# Reading the interface of a minibinder for MORN repeat containing 2

The target is MORN repeat containing 2, from Clupeocephala; the sequence shown may be a single domain of it.

Target sequence: MRKGSGTQTSASGVTYTGEWDNDKMNGRGTLTHPSGAIYSGLFRDNMYHGKGTYRFPDGTEYTGTFNNNRFEGEGEFTDSQGLVWTGMFHNKAALGLKLKVNMPLFVLNFIRLTCFKEEGKR

The binding site spans strands and loops, with aromatic side chains flanked by charged ones. We compare variants of a 75-residue minibinder against it.

Starting binder: GIEVRLEKVSDTEVKIIRKDLKTGEEKVQYAPAPEGKEIIRANPFDAEENMFAFFYRDINTGEYSLDQTEIPPQQ

Predicted starting complex, target first:
């Protein structure tokens, strides 16, 4: 019977702040995991569904479409260096991600060089 | 509850550490990357459902992917 906005923390330490309907997370909200992971976006019946952003504990993140708690559809992944990779994300099938660019050609070449010339650092 | 953390052991293997929060006991599991894939990043994604997210590079094509993978605990 819960409806409207509210905050709830589960016994496992997962905290939700956002919209509720029928005692379930529905609509826009933010879910914070004890690991440090954070989902912000749309929910349907307690699941990530629709557009959202998932920030992983290591600071990388996915922004795009979710279906039943999983990445599915068009999206972007931001890596640890701040580079953005775009493509189609699937539950099981891996599709090649492409570096997203809106930069002059010389900047693009710099980014490609950095990405493909990973030196053996630590 | 269970606390899960990951350590990248090599470009092709991760160490999954699952801690039982009631007993403090840790169980260690090693999981290989799929053949032909290099692990760039490994994160828990939905660890209570044993789901993980991996940012990979395919060593044959050079293409990058972000994959969602279930890795159940070892029996």
């Amino acid at each position: 019977m819960r409806k409207g906005s509210g905050t709830q923390t589960s016994a496992s330490g997962v905290t939700y702040t956002g919209e509720w309907d029928n005692d379930k997370m529905n609509g826009r909200g933010t879910l914070t995991h004890p690991s440090g992971a954070i989902y912000s976006g749309l929910f349907r019946d307690n699941m990530y569904h629709g557009k959202g952003t998932y920030r992983f504990p290591d600071g990388t993140e996915y922004t795009g479409t979710f279906n039943n708690n999983r990445f599915e559809g068009e999206g972007e992944f931001t890596d640890s260096q701040g580079l953005v990779w775009t493509g189609m994300f699937h539950n099981k099938a891996a599709l090649g991600l492409k570096l997203k660019v809106n930069m002059p050609l010389f900047v693009l070449n710099f980014i490609r060089l950095t990405c493909f010339k990973e030196e053996g650092k630590r | 509850g269970i606390e899960v953390r990951l350590e990248k052991v090599s470009d092709t293997e991760v160490k999954i550490i699952r801690k039982d929060l009631k007993t403090g006991e840790e169980k260690v599991q090693y999981a290989p990357a799929p053949e032909g894939k290099e692990i760039i990043r490994a994160n828990p994604f939905d660890a209570e459902e044993n789901m993980f997210a991996f940012f990979y590079r395919d060593i044959n094509t050079g293409e990058y992917s972000l994959d969602q993978t279930e890795i159940p605990p070892q029996q």

All structures and outcomes here are computed rather than measured, so each change in binding reflects a prediction about that variant's interface. Each round mutates the parent, meaning the best design so far.

## The strands facing the aromatic patch

Problem 1. What does Y64N do to binding?

Solution. It weakens predicted binding, and the parent stays. On the binder's sixth strand, Y64 rests against target W85 and shares a backbone hydrogen bond with target L97. With asparagine, the binder cannot be placed reliably. A short polar side chain probably covers the tryptophan poorly.

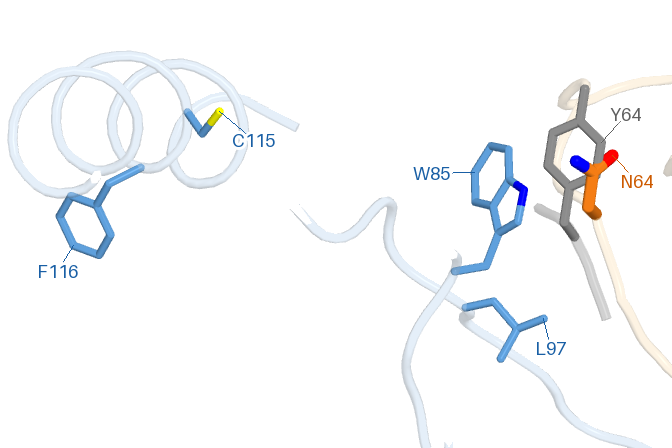
Y64N near target W85 and L97, with the old side chain gray, the new one orange and target residues blue. Here and below, any dashes link polar atoms that lie close in one sampled model; the text counts only contacts that most of the models share.

Problem 2. Is the A53V variant likely to gain or lose affinity?

Solution. It is predicted to gain affinity and becomes the parent. On the binder's fifth strand, alanine touches target F56, whereas valine also reaches target F71. The added methyl groups plausibly fill space beside these rings, outweighing the hydrogen bonds lost between binder R41 and target S80 and between binder N43 and the target D58 backbone.

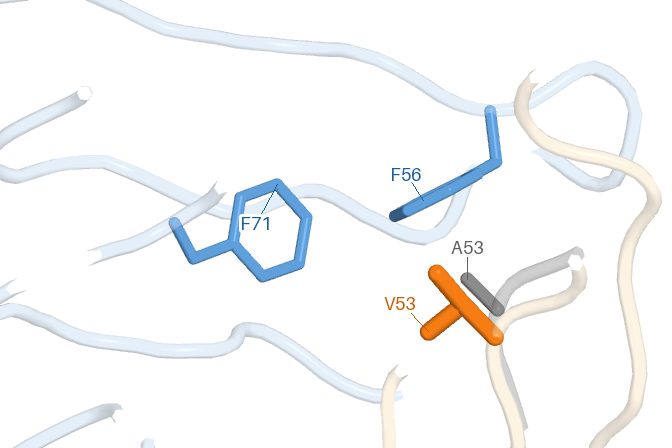
A53V with target F56 and F71.

Problem 3. Is L66V an upgrade over the parent?

Solution. No, it is a large predicted downgrade, so leucine stays. On the sixth strand, binder L66 nestles among target F71, F77 and F89 while its backbone pairs with target A94. The valine variant has no dependable bound structure. Its shorter side chain may fail to span those rings.

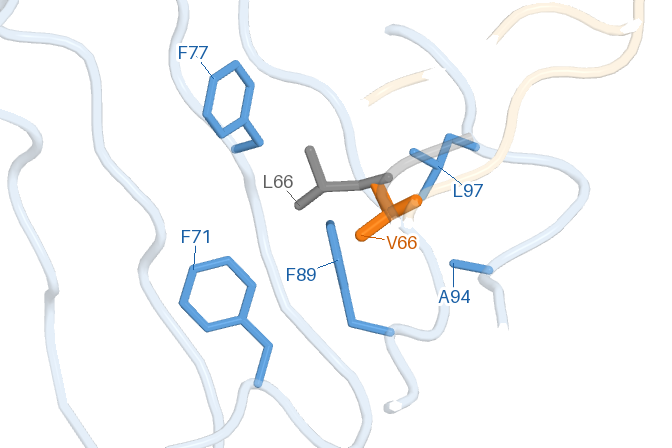
L66V among target F71, F77, F89 and A94.

Problem 4. True or false: compared with the parent, F55L changes binding very little.

Solution. False; modelled binding deteriorates sharply, and the mutation is dropped. Binder F55, on the fifth strand, lies against target F77, D79 and W85. Leucine leaves the binder's placement uncertain. It is still hydrophobic, which suggests that the size and flat face of phenylalanine matter here.

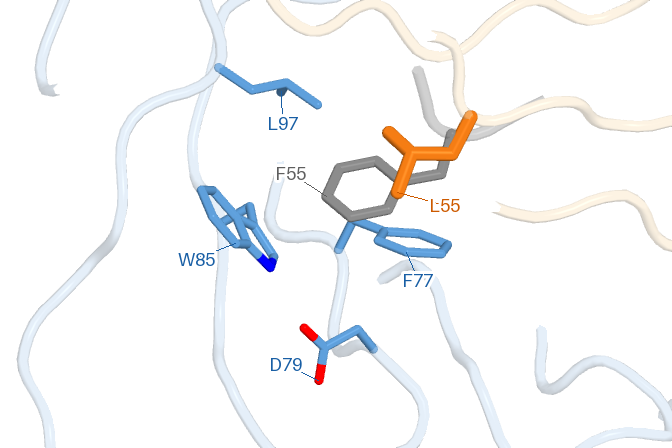
F55L beside target F77, D79 and W85.

Problem 5. How would you rate Y64M for binding?

Solution. Beneficial, the prediction says, and it is carried forward. Like tyrosine, methionine touches target W85 and keeps the backbone hydrogen bond to target L97. A flexible nonpolar chain may settle more comfortably against the ring, but the unchanged contacts do not explain the gain.

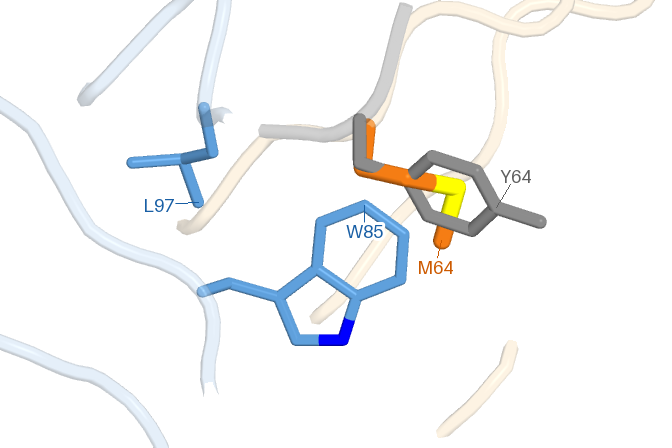
Y64M next to target W85 and L97.

## The acidic rim and the neighboring strands

Problem 6. What does R41K do to binding?

Solution. Nothing notable; predicted binding holds steady, and the parent is retained. On the fourth strand, binder R41 contacts target S80 and forms a salt bridge with target D58. Lysine preserves the positive charge and the bridge, so arginine's additional contact seems to contribute little.

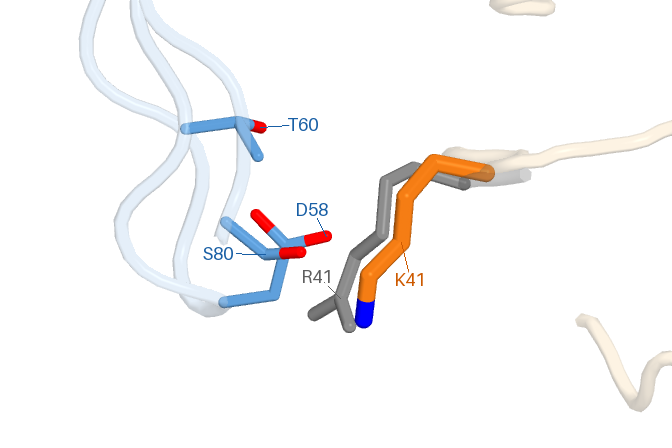
R41K with target D58, T60 and S80.

Problem 7. Should we expect F55Q to gain or lose affinity?

Solution. It is expected to lose a great deal, and we keep the parent. Phenylalanine meets target F77, D79 and W85, but glutamine yields no trustworthy complex. Its amide is costly to remove from water and probably cannot replace a ring on this largely aromatic surface.

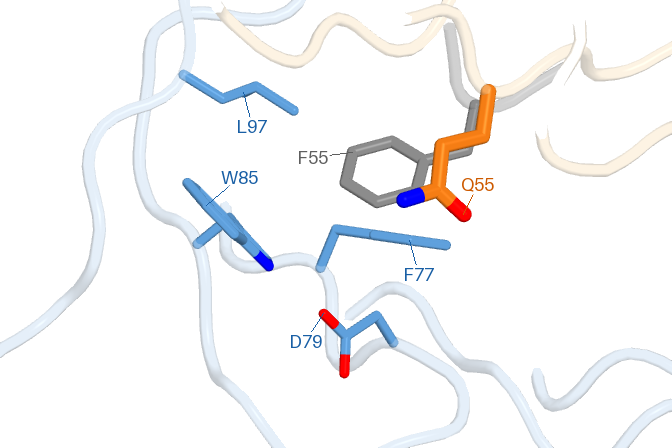
F55Q near target F77, D79 and W85.

Problem 8. Is M64I an upgrade over the parent?

Solution. No, it is a steep downgrade in computed binding, so methionine remains. Isoleucine still touches target W85, but the backbone hydrogen bond to target L97 disappears, as does a salt bridge from binder E49 to target R70. Branching next to the backbone may disturb the strand pairing that both tyrosine and methionine allow.

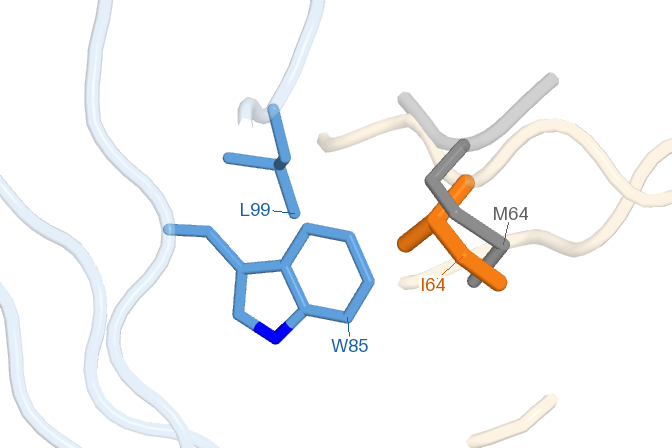
M64I with target W85 and L99.

Problem 9. True or false: F55V leaves binding much as it is in the parent.

Solution. False; predicted binding falls heavily, and phenylalanine stays. No convincing bound arrangement emerges with valine, which is probably too small to cover target F77, D79 and W85. Together with leucine and glutamine, it points to a need for the ring's shape.

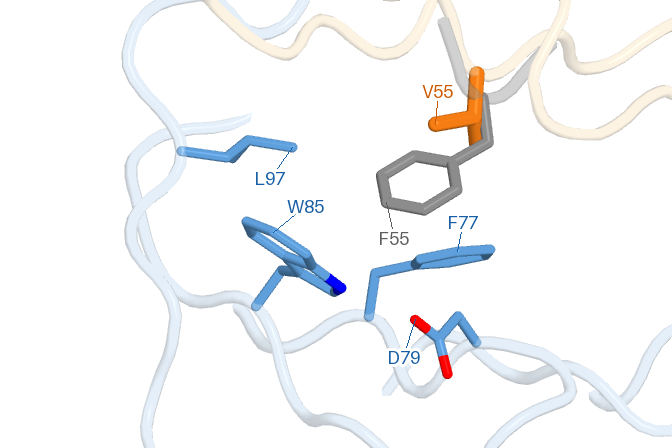
F55V facing target F77, D79 and W85.

Problem 10. How does L66M rate as a modification?

Solution. Very harmful, by prediction, and it is set aside. Leucine fits against target F71, F77 and F89, while the methionine variant cannot be positioned with confidence. Since valine also fares badly, this spot appears to select for leucine's particular length and branching.

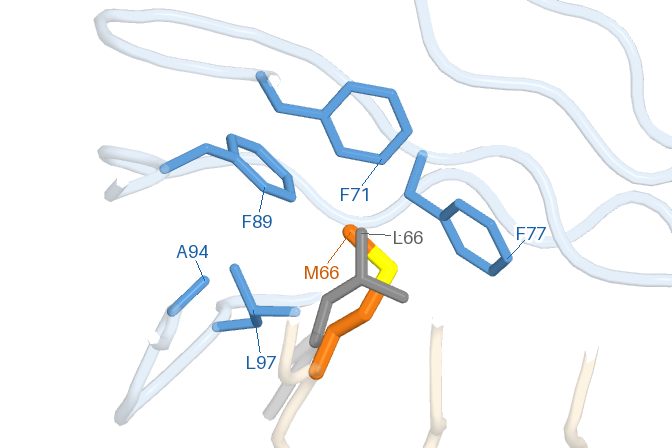
L66M among target F71, F77, F89 and A94.

## The loops around the patch

Problem 11. What does Q68Y do to binding?

Solution. It greatly weakens modelled binding, so the parent stands. On the sixth strand, binder Q68 hydrogen-bonds to the backbone of target F71 and H90, and its own backbone pairs with target K92. With tyrosine, the bound geometry is unresolved. A bulky ring probably cannot reproduce the reach and bonding of glutamine's amide.

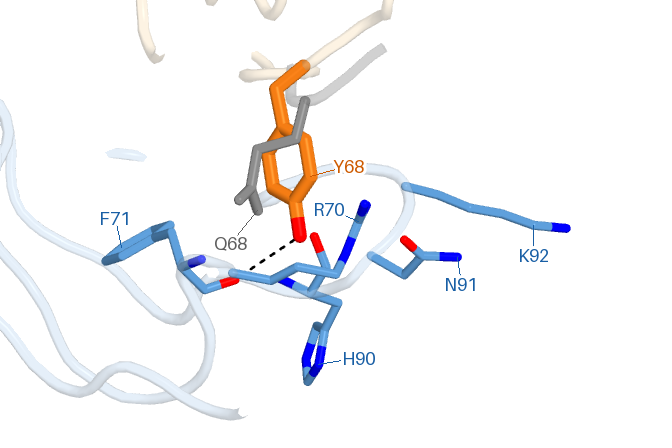
Q68Y beside target F71, H90, N91 and K92.

Problem 12. Is R41L+F45P likely to gain or lose affinity?

Solution. A large loss is predicted, and the pair is rejected. In the parent, binder R41 bridges to target D58, and binder loop residue F45 sits against target Y54, R70 and F71. The variant gives no reliable contacts to compare. Proline removes an aromatic ring and restricts the backbone, a plausible cause, although this round does not separate the mutations.

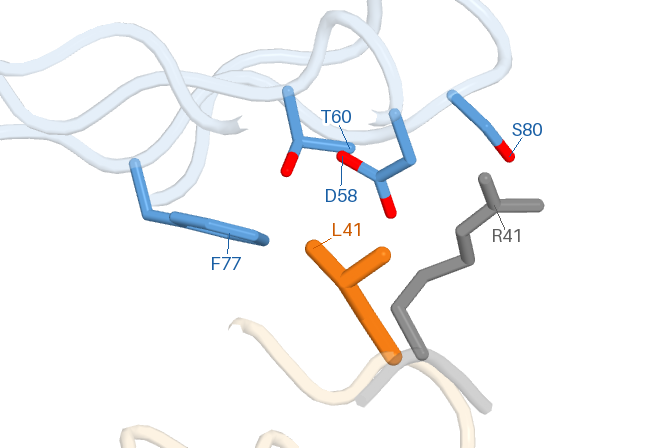
R41L, with the variant overlaid on the earlier design's pose, near target D58, T60, F77 and S80.

Problem 13. Is M51R+F55Y an upgrade over the parent?

Solution. No, it is a severe predicted downgrade, and neither mutation is kept. Binder M51, on the fifth strand, leans on target R70, while binder F55 meets target F77, D79 and W85. How the variant would sit is unclear. Arginine might repel target R70, and tyrosine's hydroxyl might crowd the patch; either or both could be responsible.

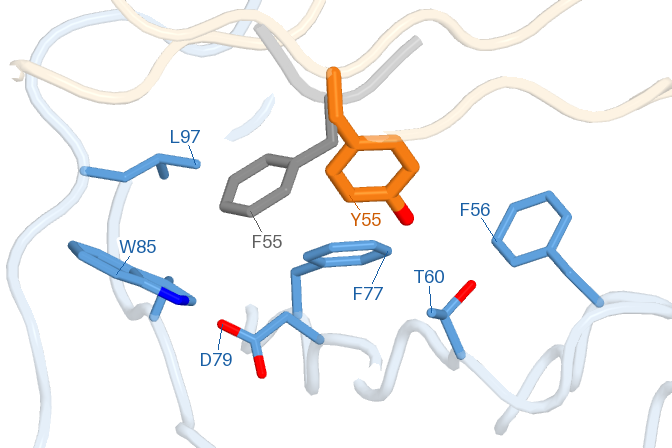
F55Y, with the variant overlaid on the earlier design's pose, near target F77, D79 and W85.

Problem 14. True or false: compared with the parent, R41L+P44V changes binding very little.

Solution. False; computed binding improves, giving a new parent. Binder position 41 trades its salt bridge with target D58 for contact with target F77 and D79. Valine at binder position 44, like proline before it, only grazes target F56. The bridge from binder E49 to target R70 is also lost. Leucine may extend the hydrophobic contact, or replacing proline may relax the fourth strand, so the credit belongs to the pair.

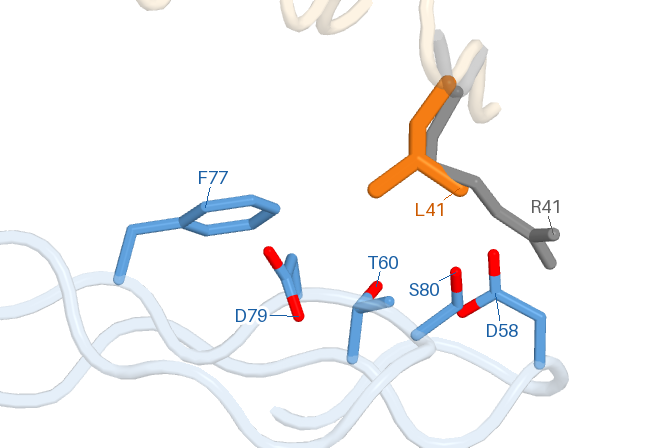
R41L with target D58, F77, D79 and S80.

Problem 15. How would you rate D46E+D67E for binding?

Solution. It is predicted to be beneficial, and both mutations are adopted. In the binder's loop, D46 only brushes target R70, whereas E46 touches target H33, hydrogen-bonds to target S35 and uses its backbone to bond to target Y54, a role binder F45 gives up. Binder A47 now meets target Y48 and N69, and binder E48 also meets that asparagine. Binder position 67 touches target A93 either way. The longer glutamate may help reseat the loop, though neither mutation is tested alone.

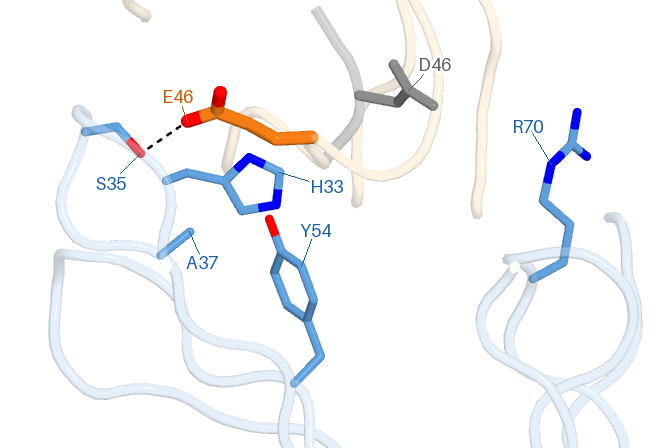
D46E with target H33, S35, Y54 and R70.

Problem 16. What does F45I+Q68T do to binding?

Solution. It weakens predicted binding drastically, and the parent is unchanged. Binder F45 contacts target Y54, F56, R70 and F71, but isoleucine merely skims the first two. Threonine at binder position 68 bonds to target K92 yet lacks glutamine's hydrogen bonds to the backbone of target F71, H90 and N91. Binder V53 also loses touch with target F71. Both replacements appear too short, though their separate costs are unknown.

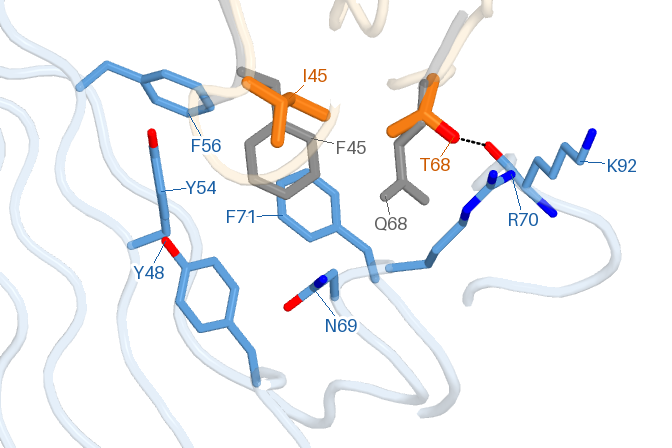
F45I+Q68T with target Y54, F56, R70, F71 and K92.

## The whole interface

The best design comes from round 15. It carries R41L+P44V+D46E+A53V+Y64M+D67E and is predicted to bind far better than the start, with a confidently modelled interface.

Final binder: GIEVRLEKVSDTEVKIIRKDLKTGEEKVQYAPAPEGKEIILANVFEAEENMFVFFYRDINTGEMSLEQTEIPPQQ

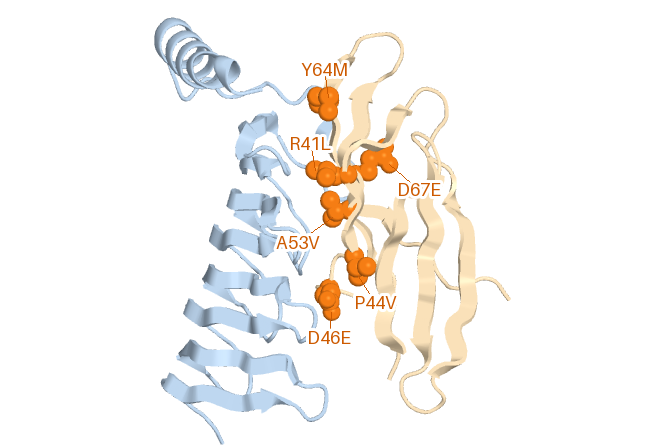
The final complex, with the target pale blue, the binder pale orange and side chains that differ from the start as orange spheres.

What does this target want from a binder? The predictions favor closely fitted nonpolar side chains over its aromatic patch. On the binder, that means valine at 53 against target F56 and F71, phenylalanine at 55 against target F77 and W85, methionine at 64 against target W85, and leucine at 66 among target F71, F77 and F89. They also favor a sixth strand that pairs with the target backbone, with glutamine at 68 adding side-chain hydrogen bonds.

Around that core, the preferred binder keeps F45 and carries R41L+P44V and D46E+D67E, although the evidence for these comes only from paired mutations. A salt bridge to target D58 appears dispensable.

The predictions argue against nonaromatic replacements at binder position 55, asparagine or isoleucine at 64, valine or methionine at 66, and tyrosine at 68. They also disfavor R41L+F45P, M51R+F55Y and F45I+Q68T. On this surface, a hydrophobic side chain seems to help only when its length and branching suit the rings it meets.